The starting design is a nanobody that sits against the helices and loops of its target, a DUF3775 domain-containing protein from Alphaproteobacteria. All structures and binding effects described here are computed, not measured.

Target sequence: MASLDIDPDKVCFVVARFRELEEEDLIEDPDAEEEDKPDLDHEEAFDELEDGEEELDPLREELTGFIEALPEDEQIEMVALAWLGRGDYDMEEWDDALEAAADQHNERTAGYLLGMPRLADFLEEGLVAFGLSCADFDENRI

Starting nanobody: QVQLVESGGGLVQVGGSLRLSCVVSGSISSRYIVGWYRQAPGKRREMVADIDSYGPGFYAGSVKGRFTISRDNAKKTSYLQMNNVKPEDTGVYYCRLMSSQSYWGQGTQVTVSS

The predicted pose of the binder on its target:
């Protein structure tokens, strides 16, 4: 049976904070950045948001710092867990997912994770595959 | 509405190279990942690579070192450079855009001949 070494509470922390980040985006109107631009194609906004968005969002900065502070092995596991939850790998392929994530781990891992839409859903689905859930998670106990 | 159009597939000889393109059109959120997936006959669709706005991309172990994913944000286009292709690379290649929801292209056939 594959095993997950990262404490599930750390994964659940990311899940909870990322859902808050997603709610911020919805409250701020998901199309707001399109309206801040002249009458141009939406895909041009695409590059501009990446330059300053992390520095202006304290919640995203907190998540980035949390993930970057994790041991490399745990950062690698979180990537593999997200891929498992996406359905890119199944449980029989867990070691393959870990190997691919480990072989490619770099300083942008936190940015890659936090740039993944629906990361919280994918991490929760990954936990479910291990028989775990965030149902009992209390972020105040971390 | 978001649409993805793949192109660049075709016949390529073993050891050869091919470059796939995926053009994104329509209105999308500011944050998304582009992925390439493939499906051989009789097999499930498998991830090949994906890339966020910053790069570098992530790759399946079977293609790492041979394939390179990239994106040109100004052109709204993602590329999959396939080098040193093998017979097992044969299949239909799909572009996937992952945002608040997932979008898929129609696929482009790659056939590796010996």
């Amino acid at each position: 049976m594959a095993s997950l070494d990262i404490d599930p509470d750390k994964v659940c922390f990311v899940v909870a904070r990322f859902r808050e980040l997603e709610e911020e985006d919805l409250i701020e109107d998901p199309d707001a950045e399109e309206e801040d631009k002249p009458d141009l194609d939406h895909e041009e906004a695409f590059d501009e948001l990446e330059d300053g968005e992390e520095e202006l969002d304290p919640l995203r900065e907190e998540l980035t710092g949390f993930i970057e502070a994790l041991p490399e092995d745990e950062q690698i596991e979180m990537v593999a867990l997200a891929w498992l939850g996406r359905g890119d790998y199944d449980m029989e392929e867990w070691d393959d997912a870990l190997e691919a994530a480990a072989d490619q781990h770099n300083e942008r891992t936190a940015g890659y994770l936090l740039g993944m839409p629906r990361l919280a859903d994918f991490l929760e689905e990954g936990l479910v595959a291990f028989g775990l859930s965030c149902a009992d998670f209390d972020e105040n106990r971390i | 509405q978001v649409q993805l159009v793949e192109s660049g597939g075709g016949l390529v000889q073993v050891g050869g190279s091919l470059r796939l393109s995926c053009v994104v059109s329509g209105s999308i959120s500011s944050r998304y990942i582009v992925g390439w997936y493939r499906q051989a006959p009789g097999k499930r669709r498998e991830m090949v690579a994906d890339i966020d706005s910053y790069g570098p991309g992530f790759y399946a172990g079977s293609v790492k070192g041979r394939f390179t994913i990239s994106r040109d944000n100004a052109k709204k286009t993602s590329y999959l450079q396939m080098n040193n292709v093998k017979p097992e690379d044969t299949g239909v290649y799909y572009c996937r855009l992952m945002s608040s929801q997932s979008y898929w292209g129609q696929g482009t056939q790659v056939t590796v001949s010996s």

Numbering runs sequentially along each chain, with no antibody scheme. In the binder's CDR1, Arg31 forms a salt bridge with target Asp25, and Ile33 rests against target Tyr112 and Met116. In CDR2, Asp50 and Asp52 pair with target Arg86 and Arg108 respectively, while Phe58 lies against target Trp83, Gln104 and Tyr112. CDR3 places Met98 against target Arg86. The framework also takes part: Tyr37, Arg44, Met47 and Lys64 all meet acidic target residues.

Each variant is made from the best design so far, called the baseline, and compared with it.

## Variant 1: position 33

The CDR1 edit p.Ile33Met makes the nanobody much more likely to bind, by the model. Methionine touches the same target residues as isoleucine, Tyr112 and Met116, but it is longer and unbranched, so it may settle between them more comfortably. CDR2 also adjusts: binder Asp52 gains contact with target Gly115, and binder Pro56 takes over from Tyr54 against target Arg108. This variant becomes the baseline.

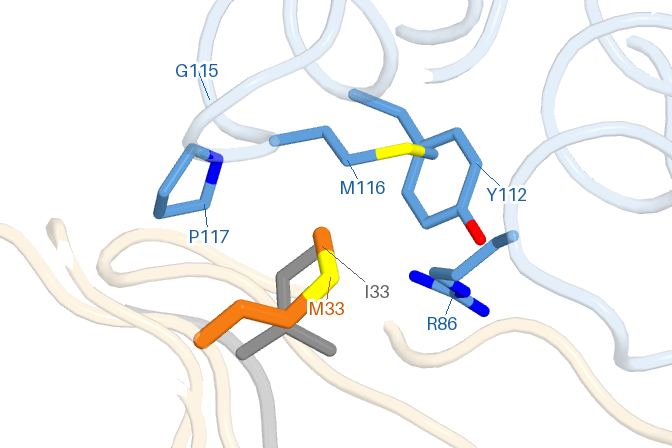
The p.Ile33Met edit, with the old side chain in gray, the new one in orange, and target residues including Tyr112 and Met116 in blue. Each close-up shows one of several predicted models, with close polar atoms joined by dashes; the text goes by what most predictions agree on, which may be fewer bonds.

## Variant 2: position 55

In CDR2, p.Gly55Leu is predicted to be harmful. The glycine backbone hydrogen-bonds to target Arg108, whereas leucine only leans against that residue. Binder Asp52 also loses its salt bridge to the same arginine, and binder Lys64 loses its packing with target Asp103 and Gln104. A branched, nonpolar side chain may disturb how the loop sits. Gly55 stays.

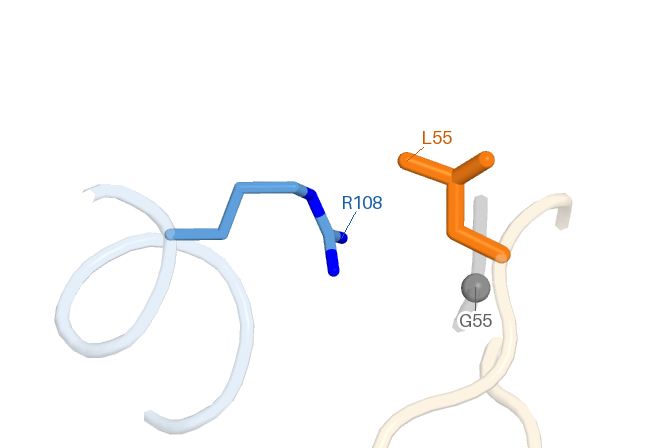
The p.Gly55Leu edit beside target Arg108.

## Variant 3: position 59

With p.Tyr59Glu, the model finds binding much less likely. This CDR2 tyrosine lies against target Gln104 and hydrogen-bonds to it through the backbone. Glutamate keeps no stable contact, and the salt bridge from binder Arg44 to target Glu93 goes too. The ring probably helps position the backbone, which would explain how a side-chain edit can cost a backbone bond. The edit is dropped.

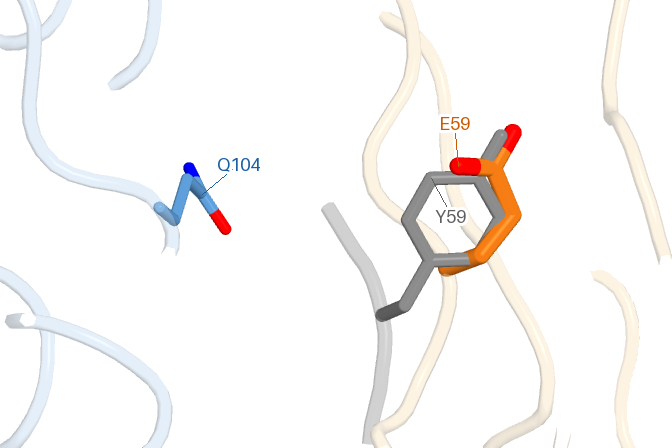
The p.Tyr59Glu edit beside target Gln104.

## Variant 4: position 100

The CDR3 edit p.Ser100Glu is predicted to be very harmful. Both side chains only graze target Arg118, so the new acid gains no salt bridge. The nanobody shifts, losing the contact of its Met47 with target Asp88 and the backbone bond from its Tyr59 to target Gln104. Added negative charge may be unwelcome near such an acidic target, though the local contacts do not establish this. The baseline stands.

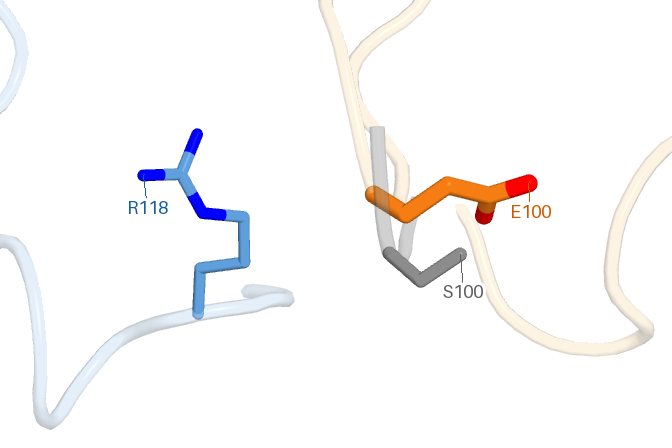
The p.Ser100Glu edit with target Arg118.

## Variant 5: position 54

Predicted binding is essentially unchanged by p.Tyr54Asn. In the baseline this CDR2 tyrosine only brushes target Arg108, and asparagine does the same. The large ring therefore seems to contribute little to the interface. With no gain, the edit is not carried forward.

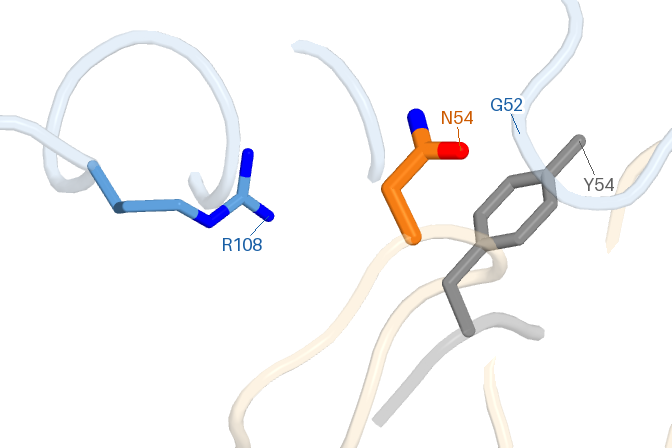
The p.Tyr54Asn edit with target Gly52 and Arg108.

## Variant 6: position 100

The edit p.Ser100Gln is predicted to be harmless, but no help. Glutamine keeps serine's faint contact with target Arg118 and adds an equally faint one with target Glu22. It is about the size of glutamate but uncharged, which suggests that charge, more than bulk, lies behind the penalty in variant 4. Ser100 stays.

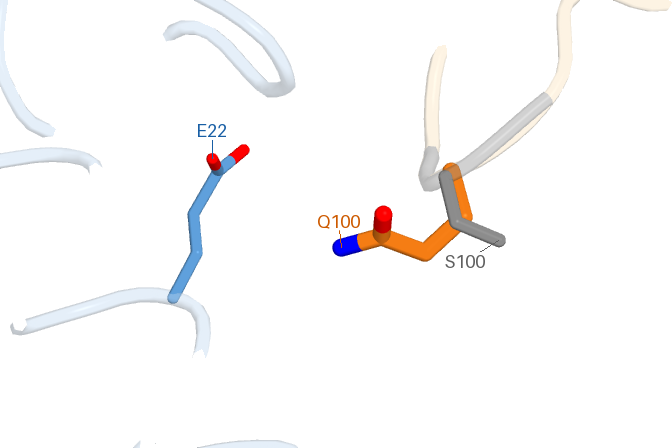
The p.Ser100Gln edit with target Glu22.

## Variant 7: position 30

By the model, p.Ser30Phe leaves the nanobody about as likely to bind. Serine in CDR1 skims target Asp29, and phenylalanine finds no lasting partner. The binder repositions, bringing its Tyr54 against target Arg108 and its Met98 against target Pro117, and parting its Arg31 from the like-charged target Arg60. It also gives up a salt bridge from its Arg44 to target Asp90 and the contact of its Asp52 with target Gly115. These changes may cancel out, and the edit is not kept.

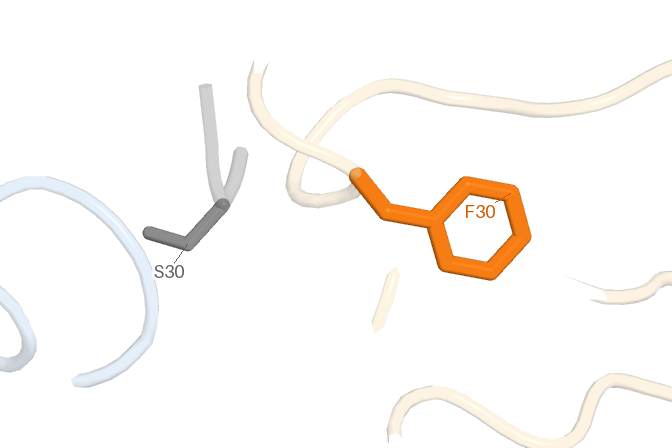
The p.Ser30Phe edit, with the old binder laid onto the new pose and no target residue near enough to draw.

## Variant 8: position 55

The edit p.Gly55Arg is predicted to be neutral. Glycine's backbone bond to target Arg108 gives way to two positive charges side by side. Binder Asp52 and Pro56 lose their respective salt bridge and packing with that arginine, and binder Lys64 no longer lies against target Asp103. A new hydrogen bond from binder Arg96 to the backbone of target Arg86 may compensate, but the contacts explain this outcome poorly. Since the Asp52 bridge breaks here too, its loss alone is unlikely to explain variant 2. The baseline is unchanged.

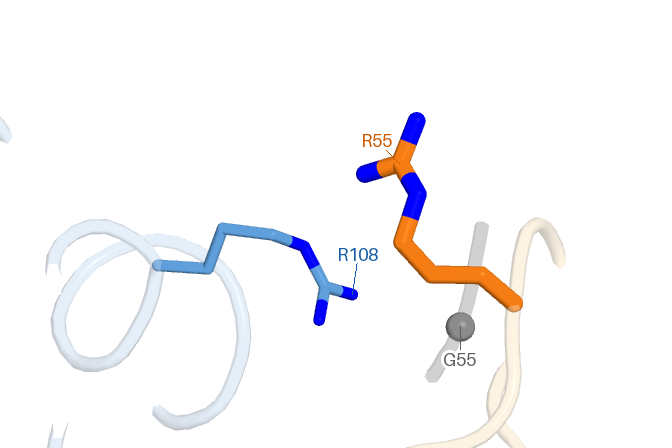
The p.Gly55Arg edit beside target Arg108.

## Variant 9: position 27

In CDR1, p.Ser27Arg makes no appreciable difference to predicted binding. Serine sits against target Glu35, while arginine makes only glancing contact with target Asp31 and Glu34. Binder Arg44 also loses its bridge to target Asp90. Placing a positive charge near an acidic stretch does not guarantee a salt bridge, and none forms here. Ser27 is retained.

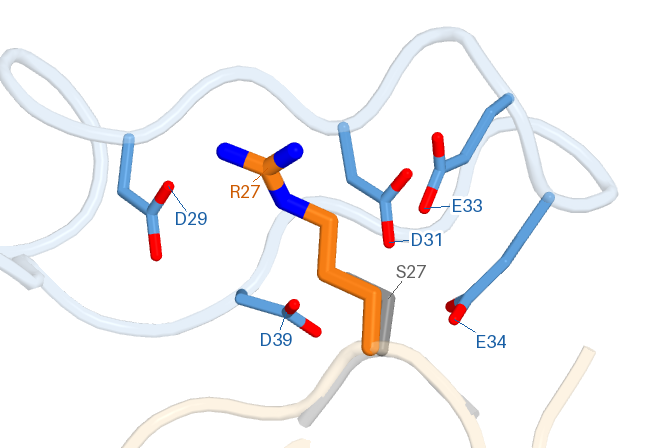
The p.Ser27Arg edit near target Asp29, Asp31, Glu33, Glu34 and Asp39, with the old binder laid onto the new pose.

## Variant 10: position 52

A nanobody carrying p.Asp52Trp is far less likely to bind, by the model. Aspartate pairs with target Arg108 and fits against target Gly115. With tryptophan, the binder cannot be placed reliably, so its new contacts are unknown. Plausibly the edit both removes a useful charge and crowds the target helix with a bulky ring. It is discarded.

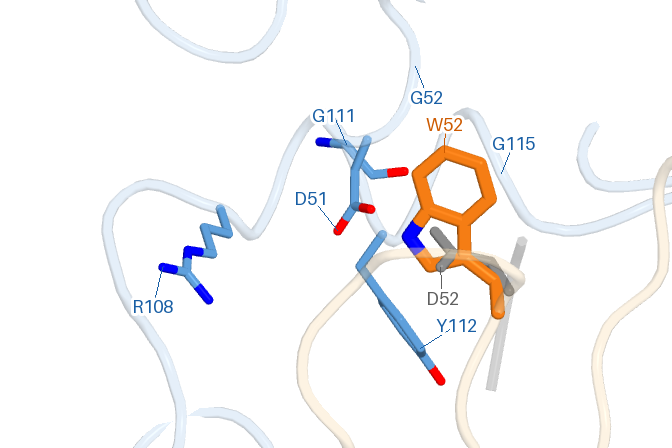
The p.Asp52Trp edit with target residues including Arg108, Gly111, Tyr112 and Gly115.

## Variant 11: position 98

The CDR3 edit p.Met98Asp is predicted to be harmless, without being helpful. Methionine lies along target Arg86, whereas aspartate only just reaches target Arg86, Pro117 and Phe122. Other binder residues may make up the difference: Tyr37 gains a hydrogen bond to target Arg86, and Arg96 settles against it. The like-charge encounter of binder Arg96 moves from target Arg86 to Arg118, and binder Lys64 loses its packing with target Asp103. Met98 stays.

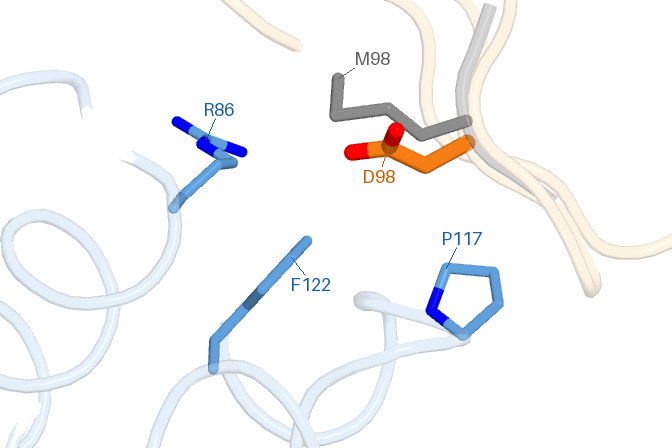
The p.Met98Asp edit with target Arg86, Pro117 and Phe122.

## Variant 12: position 58

In CDR2, p.Phe58Met is predicted to be helpful. Both side chains nestle against target Trp83, Gln104 and Tyr112, so no new partner accounts for the gain. A flexible methionine may follow this partly aromatic surface more closely than a rigid ring can. The edit joins p.Ile33Met in the new baseline.

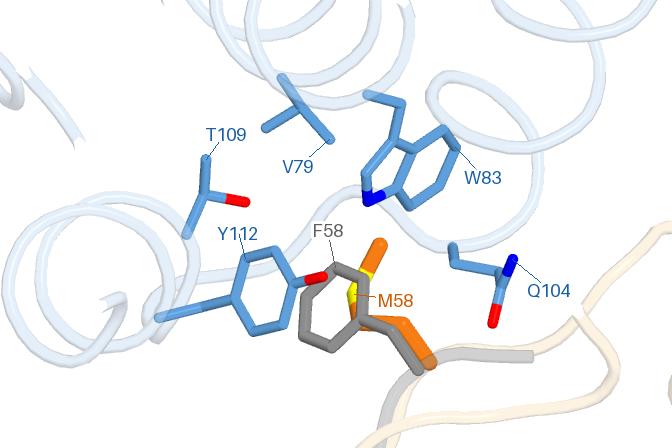
The p.Phe58Met edit among target Val79, Trp83, Gln104, Thr109 and Tyr112.

## Variant 13: position 56

The model makes binding less likely with p.Pro56Leu. Proline touches target Arg108, and leucine reaches target Tyr112 as well. However, the binder moves, and target Arg108 loses both its salt bridge with binder Asp52 and its hydrogen bond to the backbone of binder Gly55. Proline's rigidity may hold CDR2 in a shape worth more than the extra contact. Pro56 is kept.

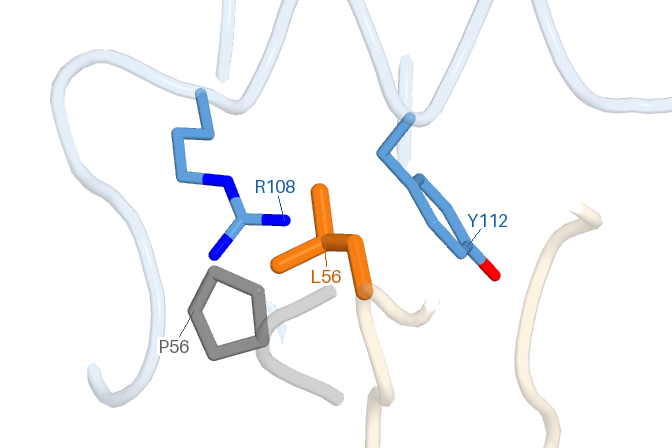
The p.Pro56Leu edit with target Arg108 and Tyr112.

## Variant 14: position 52

The edit p.Asp52Gln is predicted to be harmful. Glutamine stays against target Gly115 and adds contact with target Tyr112, including a hydrogen bond to its backbone, but it cannot make aspartate's salt bridge to target Arg108. As the nanobody shifts, its Arg96 pairs with target Asp88, its Gly55 loses the bond to target Arg108, and its Tyr59 loses packing with target Gln104. The new polar contacts apparently do not repay these losses, and Asp52 remains.

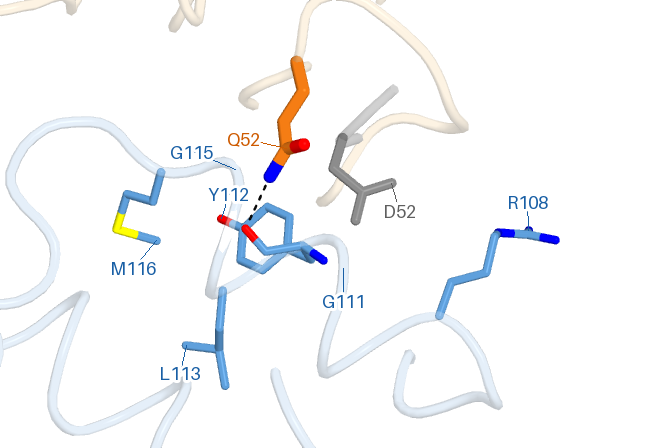
The p.Asp52Gln edit with target residues including Arg108, Tyr112 and Gly115.

## Variant 15: position 33

With p.Met33Gln, the nanobody is much less likely to bind, by the model. Methionine contacts target Tyr112 and Met116. Glutamine touches target Met116 and Pro117 and hydrogen-bonds to target Arg86, but leaves the tyrosine. The two side chains are similar in length, so this site probably favors nonpolar character as well as reach. A hydrogen bond may not repay the cost of taking an amide out of water. The edit is not kept.

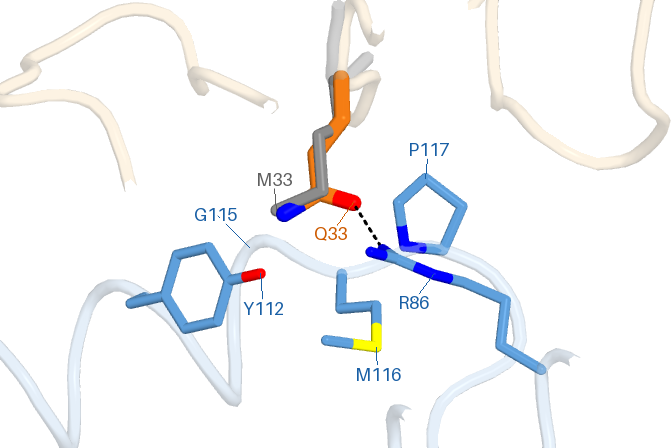
The p.Met33Gln edit among target Arg86, Tyr112, Gly115, Met116 and Pro117.

## The resulting design

The best design is variant 12, p.Ile33Met/p.Phe58Met, which the model finds far more likely to bind than the starting nanobody. Its interface is predicted with confidence.

Final sequence: QVQLVESGGGLVQVGGSLRLSCVVSGSISSRYMVGWYRQAPGKRREMVADIDSYGPGMYAGSVKGRFTISRDNAKKTSYLQMNNVKPEDTGVYYCRLMSSQSYWGQGTQVTVSS

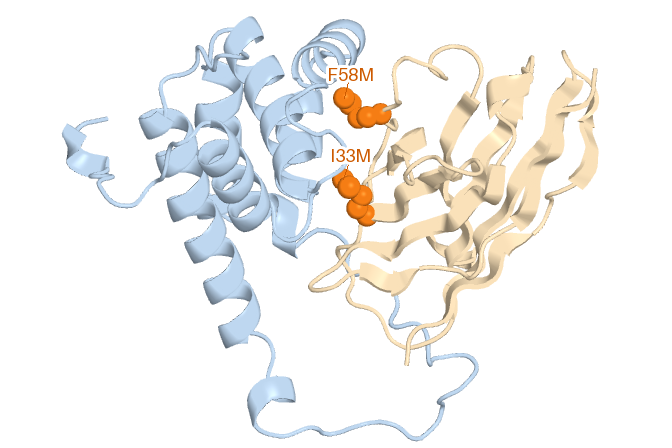
The whole final complex, with the target in pale blue, the binder in pale orange, and the side chains from p.Ile33Met/p.Phe58Met as orange spheres.

## What this target wants

The predictions favor flexible, nonpolar side chains around target Tyr112. Methionine is the best residue tried at binder position 33, facing target Met116, and at position 58, facing target Trp83 and Gln104. Both gains keep the same partners at the edited position, which points to better fit.

In the binder's CDR2, the predictions favor a small acid at 52, glycine at 55 and proline at 56, all engaging target Arg108, with tyrosine at 59 against target Gln104. Arginine at 55 is tolerated but adds nothing. Binder Arg31, Tyr37, Arg44, Met47, Asp50 and Lys64 also line the interface, although no variant tests them.

The modelled outcomes argue against glutamine at binder position 33, tryptophan or glutamine at 52, leucine at 55 or 56, and glutamate at 59 or 100. The edits tried at 27, 30, 54 and 98 change little. Overall, the predictions favor refining the nonpolar fit while preserving the shape and polar contacts of CDR2.